The surface this binder covered was a mostly helical patch on a DnaJ domain heat shock protein from Leptotrichia, where aromatic and leucine side chains lay among charged residues and short loops. All structures here were predicted, and every reported effect was computed from them rather than measured.

Target sequence: MERNSIYDIKSVEDLKKVFKTFKEAKENVAQILNIEKATARSWQNLYEKYILPKTQEDMYFKDEVSKNIFYLVELNGKLQMDFLGVSYEFYTDEKKANKWYKQMVKKIHPDICRHPKATEAMQSLENLYKGMIRK

Starting binder, a 71-residue minibinder: HSNGVKYTEEEKIQAAKEFIAQQRAQYGAINRYERLNAGNPEMMEELKEIREAGEKLLAEEEKELRRILAQ

Folding the sequences together gives this model.
């Protein structure tokens, strides 16, 4: 089975149409992904664990840039600020806020970063920065 | 805070409840990406750190709300 055919599996029902047994499905998924073993408890678990991730283009955690994009896009509030490294000083010291902003732009700007969520992350970054330097 | 109006006790309680609800909602994203990345141990560890930090912050916010309600 070619890699392109795994991208045609868009549901658990599709997965069951391709493979006759759960054991057969696990063995073939492992082979397609070039991993030693696929460990799954059910058809749904196999699909969500090994197939669904391969049909998505972005992976938030492959590197530091992708992780920051996750923080900017998917988190909010204090948790977001903690993981981005935003401190209270950013709201009283515009030079520190500007330095942080420039460092982040260098990592995530769509002209530099090909991440599918880079534009959305840039918008979130701009909104945060504007809040730090508001008059 | 936008117009200088001071908040009543009821408004402070409502704001705290809304903040807690907002914090809970971001667990949906964390849970979703845990499922999507279950076959990648490094990513699962990163997501675990975020989830644990979020659980700690949520517990602190809930404790503060209970303190306000007890006044």
């Amino acid at each position: 089975m070619e890699r392109n055919s795994i991208y045609d599996i868009k549901s658990v029902e599709d997965l069951k149409k391709v493979f006759k047994t759960f054991k057969e499905a696990k063995e073939n998924v492992a082979q397609i992904l070039n991993i030693e073993k696929a460990t799954a408890r059910s058809w749904q678990n196999l699909y969500e664990k090994y197939i669904l991730p391969k049909t998505q283009e972005d992976m938030y955690f492959k590197d530091e840039v992708s992780k920051n994009i996750f923080y900017l896009v998917e988190l909010n509030g204090k948790l977001q600020m903690d993981f981005l490294g935003v401190s209270y000083e950013f709201y009283t010291d515009e030079k520190k806020a500007n330095k942080w902003y420039k460092q982040m732009v260098k990592k995530i700007h769509p002209d530099i970063c090909r991440h599918p969520k880079a534009t959305e992350a840039m918008q979130s970054l701009e909104n945060l920065y504007k809040g730090m330097i508001r008059k | 805070h936008s117009n200088g109006v001071k908040y009543t006790e009821e408004e402070k309680i409502q704001a705290a409840k809304e903040f807690i609800a907002q914090q809970r909602a971001q667990y949906g994203a964390i849970n979703r990406y845990e499922r999507l990345n279950a076959g990648n141990p490094e990513m699962m560890e990163e997501l675990k750190e975020i989830r644990e930090a979020g659980e700690k912050l949520l517990a602190e916010e809930e404790k503060e709300l209970r303190r306000i309600l007890a006044q």

Two binder helices made the contacts. Helix 1 ran past the target's E74, L75 and N76 and reached Y60 and F70, while helix 2 lay across target residues including F61, K67, L79 and F83.

## Round 1: E49Y

E49Y left predicted binding about level with the baseline, at this point the starting design. On helix 2, the glutamate had only grazed the target's F83, whereas tyrosine rested against it. The added aromatic contact brought no clear benefit and was not kept.

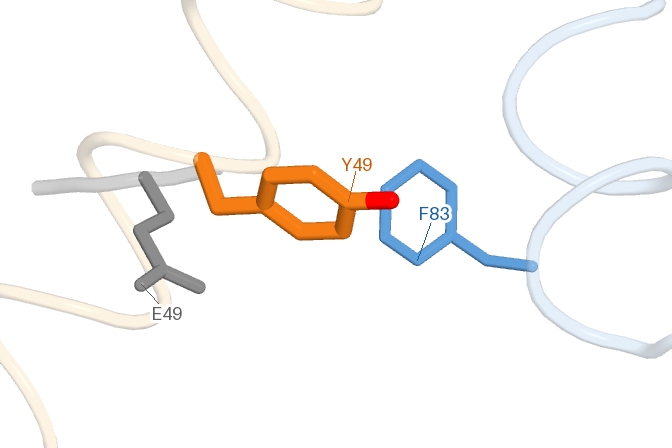
E49Y beside target F83, with the old side chain in gray, the new one in orange and the target in blue. Throughout, dashed lines are the polar contacts of just the one model drawn; the text counts only contacts that most of the models share.

## Round 2: Q26L

Against the baseline, Q26L was predicted to make a poorer binder. The helix 1 glutamine had touched the target's L75 and hydrogen-bonded to the N76 backbone. A leucine side chain cannot form that bond, which may explain the loss, though the new pose was too uncertain to interpret. Glutamine stayed.

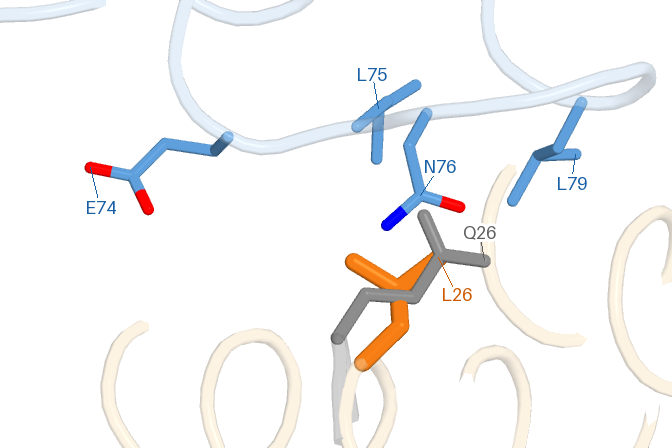
Q26L with target E74, L75, N76 and L79.

## Round 3: E46L

With E46L, the binder was expected to hold the target about as tightly as the baseline. Leucine preserved this helix 2 position's packing against the target's F61 and K67 but gave up the salt bridge to K67, and the pose shifted. The charge pair therefore looked dispensable, but the edit was not adopted.

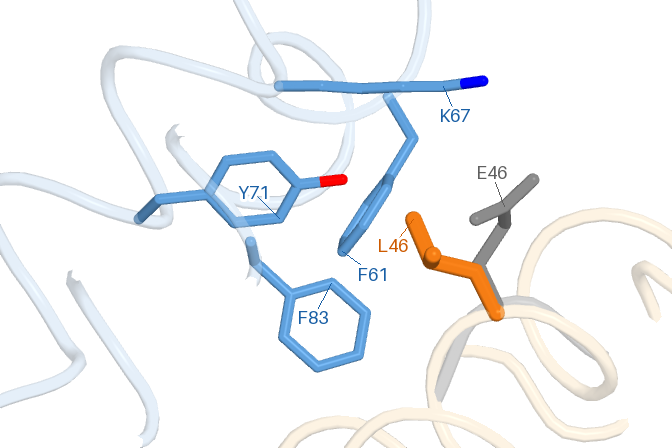
E46L with target F61, K67, Y71 and F83, the old binder overlaid on the new pose.

## Round 4: G28S

For G28S, the prediction was essentially unchanged binding. Neither glycine nor serine at this helix 1 site made a consistent contact with the target, and the baseline stood.

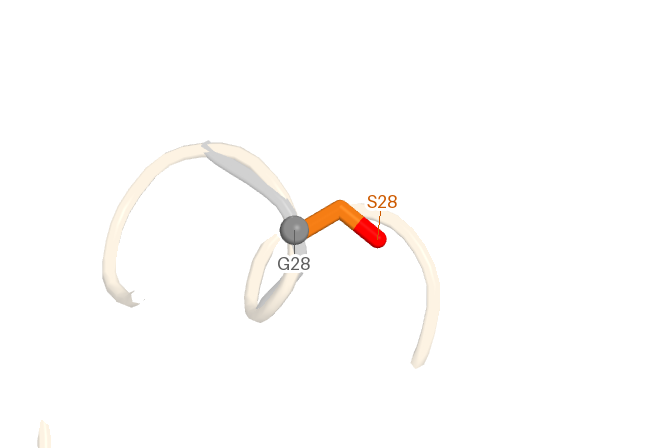
G28S, the old binder overlaid on the new pose, with no target residue near enough to draw.

## Round 5: Q26N

Q26N was predicted to yield a better binder and became the baseline. Asparagine, one methylene shorter, retained the contact with the target's L75 and the bond to the N76 backbone, while also packing against N76 and L79. The shorter amide probably fitted this loop more snugly, even though the binder's Q23 lost its own hydrogen bond to N76.

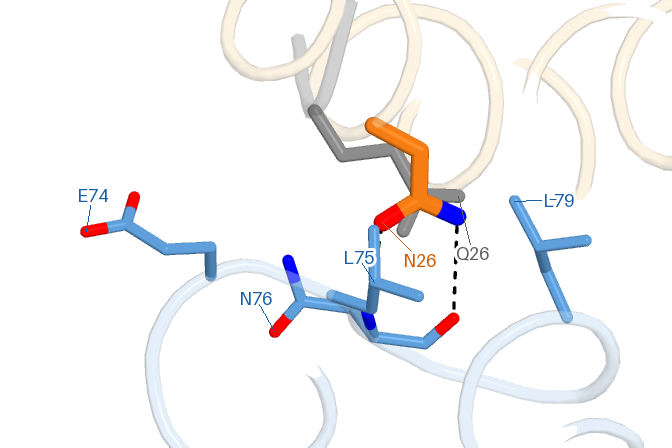
Q26N with target E74, L75, N76 and L79.

## Round 6: N26Y+L36H

The binder carrying N26Y+L36H was expected to bind far less tightly than the baseline. Tyrosine still touched the target's L75 and L79 but lost the N76 backbone bond. Further along helix 1, histidine gave up leucine's contact with target P53, and the pose moved. A bulky ring may have crowded the loop, but the blame could not be divided. Both edits were dropped.

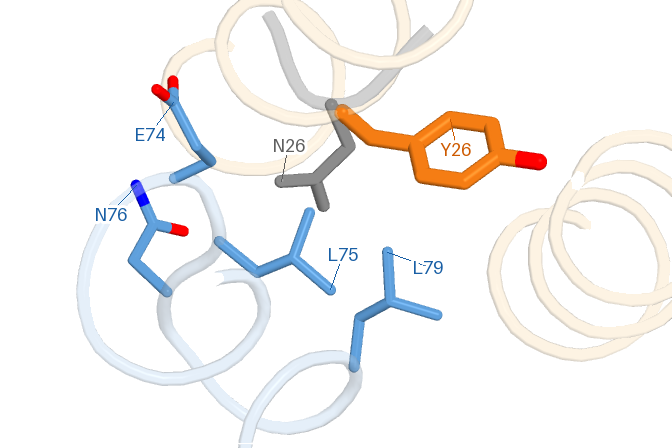
N26Y with target E74, L75, N76 and L79.

## Round 7: N37Y+L57I

N37Y+L57I improved predicted binding, and both edits were carried forward. At the end of helix 1, asparagine had touched only the target's E57. Tyrosine spread across Q56, E57, Y60 and F61 and hydrogen-bonded to the Q56 backbone. On helix 2, isoleucine met target K78 and L79 just as leucine had. The ring's reach into an aromatic patch seemed the likelier cause, though neither edit was tested alone.

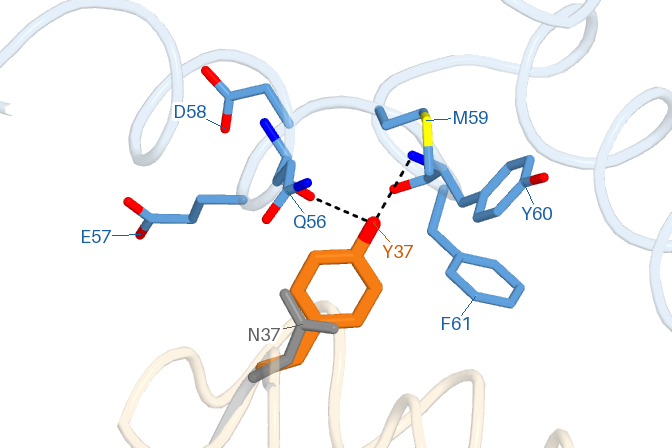
N37Y with the target stretch from Q56 to F61.

## Round 8: M43A

Against the new baseline, M43A was predicted to give a better binder, and it was kept. The helix 2 methionine had leaned on the target's Y60 and F61, while alanine touched only F61. Less contact does not readily explain a gain. Possibly the smaller side chain eased crowding where the binder's Y37 now also sat.

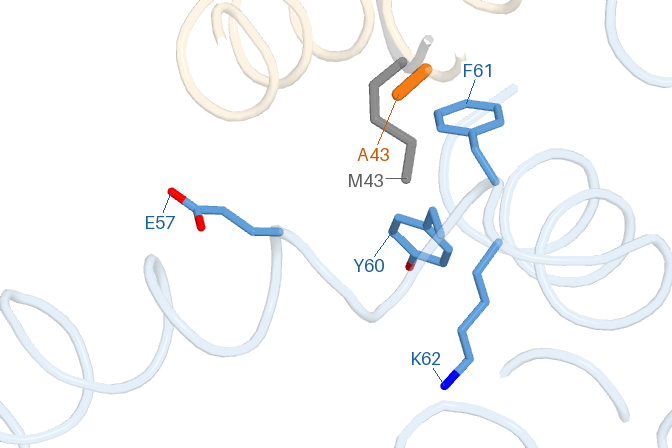
M43A with target E57, Y60, F61 and K62.

## Round 9: Q23R+N26E

With Q23R+N26E, the expected grip was far weaker than the baseline's. Position 23 only skimmed the target around N76 to K78, before and after. Glutamate at 26 touched N76 but lost the backbone bond and the packing against L75 and L79. That pointed to position 26 without clearing the arginine, and the pair was discarded.

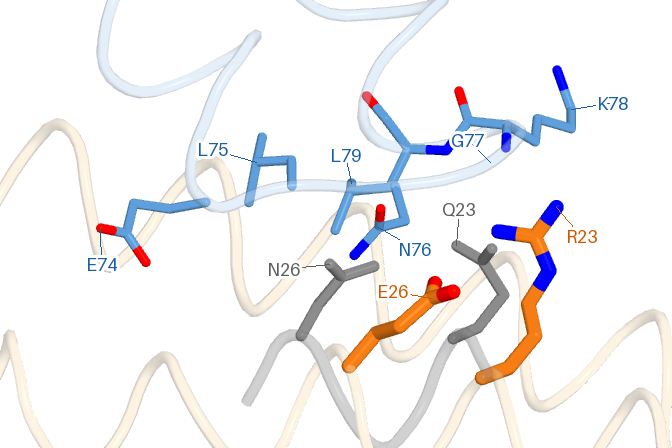
Q23R+N26E with the target stretch from E74 to L79.

## Round 10: S2P

S2P made no real difference to computed binding. This loop position near the binder's N-terminus had no lasting target contact as either serine or proline, and serine was retained.

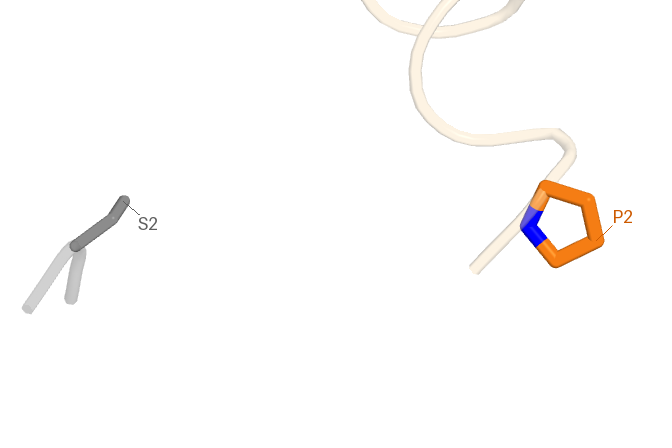
S2P, the old binder overlaid on the new pose, with no target residue in drawing range.

## Round 11: K63A

K63A was predicted to leave the binder much as it was. The helix 2 lysine had not engaged the target, and neither did alanine, so the charge apparently mattered little to the interface. The baseline stayed.

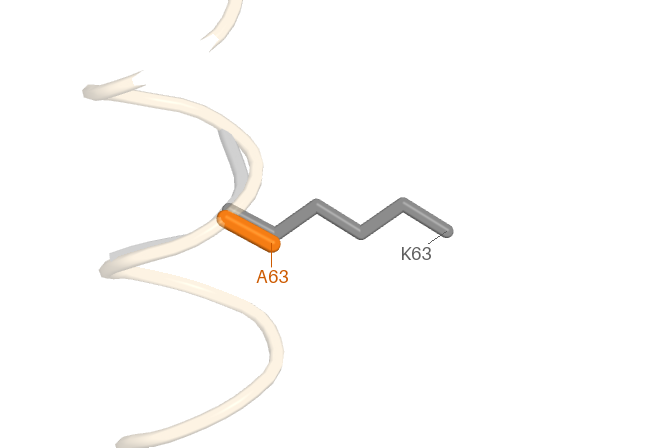
K63A, the old binder overlaid on the new pose, with no target residue close enough to show.

## Round 12: E46F

The E46F binder was expected to bind less tightly than the baseline and was set aside. Phenylalanine kept contact with the target's F61 and K67 and added Y71, but lost the salt bridge. The binder's Y37 also came off target Y60, and its I50 off F61. Since leucine had shed the same salt bridge harmlessly in an earlier baseline, the ring's bulk was the more plausible problem.

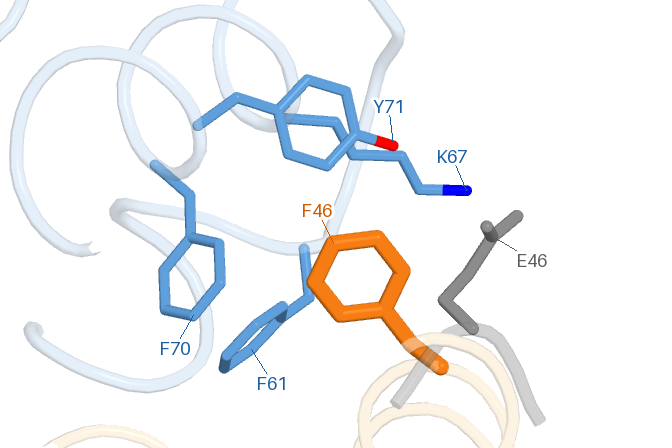
E46F with target F61, K67, F70 and Y71.

## Round 13: R32H+L47I

For R32H+L47I, modelled binding was about unchanged. The helix 1 arginine, originally paired with the target's E74, had no stable partner by now, and histidine merely brushed Q56. On helix 2, isoleucine took over leucine's contact with target F61, a like-for-like hydrophobic swap. Neither edit was kept.

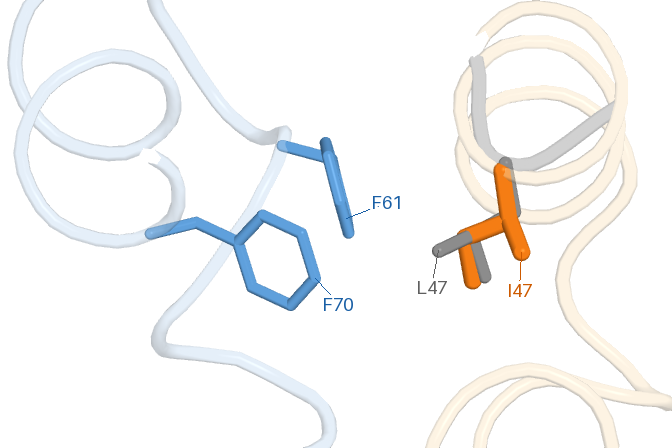
L47I with target F61 and F70.

## Round 14: A38P

Compared with the baseline, A38P was predicted to make a poorer binder, so alanine stayed. Neither residue contacted the target consistently from this loop between the helices. Proline restricts the backbone and may have disturbed the neighbouring Y37, which lost its packing against target Y60. The binder's I50 also left F61, although its E46 gained a hydrogen bond to Y71.

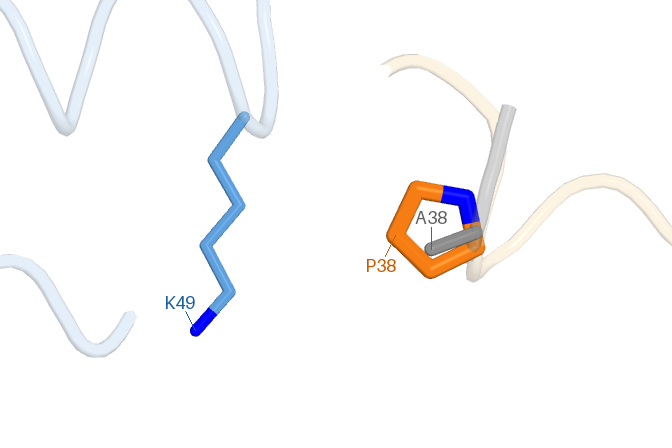
A38P with target K49, the old binder overlaid on the new pose.

## Round 15: R32N

With R32N, the binder was expected to bind about as well as the baseline, which stood. Neither side chain had a stable target contact. The binder's Y37 again lost its packing against target Y60, suggesting that this loss alone did not explain rounds 12 and 14.

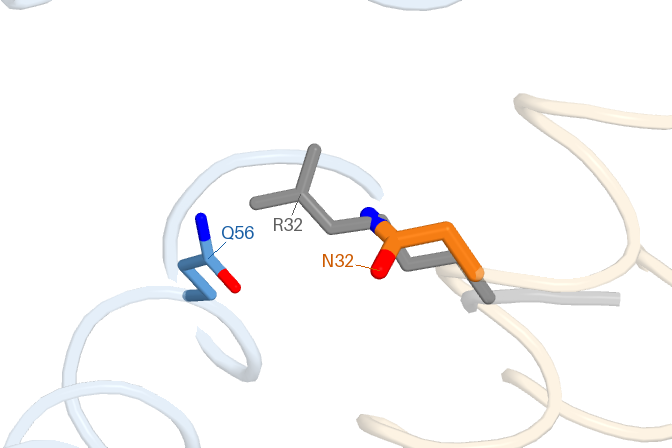
R32N with target Q56.

## Round 16: A53G

A53G left predicted binding roughly where it was. The helix 2 alanine had rested on the target's F83, while glycine only grazed L79. The methyl contact seemed to contribute little, and the edit was not taken up.

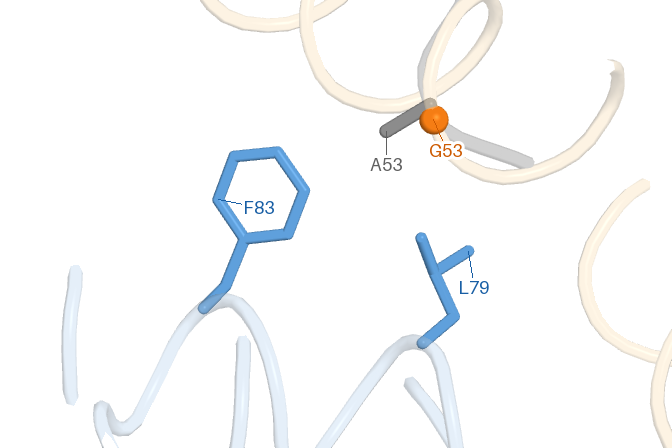
A53G with target L79 and F83.

## Round 17: N26D+E49K

Against the baseline, N26D+E49K was predicted to produce a poorer binder and was dropped. Aspartate kept the packing against target L75 and L79 and the N76 backbone bond, even adding a hydrogen bond to N76. Lysine, like glutamate, hardly reached target F83. These contacts did not explain the decline. Placing a charge against leucines may have been costly, but the edits were not separated.

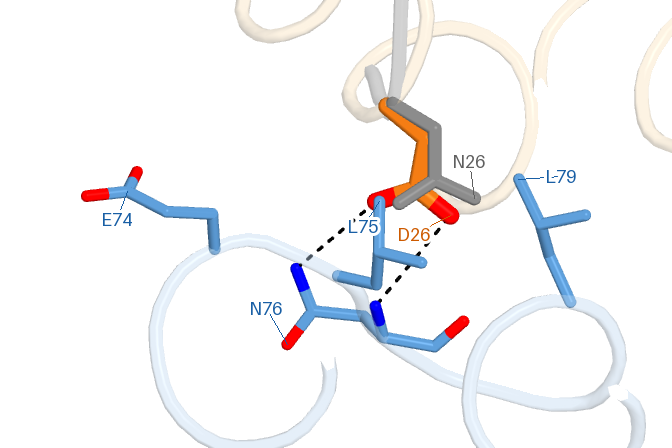
N26D with target E74, L75, N76 and L79.

The best design was the round 8 baseline, carrying Q26N+N37Y+M43A+L57I. It was predicted to bind far better than the start, with a confidently modelled interface.

Final sequence: HSNGVKYTEEEKIQAAKEFIAQQRANYGAINRYERLYAGNPEAMEELKEIREAGEKILAEEEKELRRILAQ

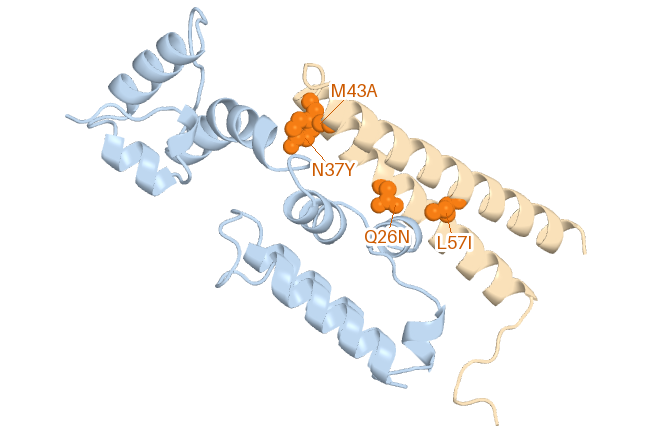
The whole final complex, with the target in pale blue, the binder in pale orange and side chains that differ from the start as orange spheres.

On helix 1, the predictions favored a short, neutral amide at binder position 26, bonded to the target's N76 backbone and tucked against L75 and L79. They also favored tyrosine at 37, introduced together with isoleucine at 57, reaching the target from Q56 to F61. The binder's Y33, never edited, bridged target Y60, F70 and E74.

On helix 2, the preferred design had a small residue at 43 and aliphatic side chains at 47, 50 and 57, with the unedited I50 spanning the target's F61, F70, L75, L79 and F83. Position 46 accepted glutamate or leucine, and edits at 2, 28, 32, 53 and 63 changed little. The predictions argued against leucine at 26, phenylalanine at 46 and proline at 38 and, from paired edits only, against aromatic or acidic side chains at 26.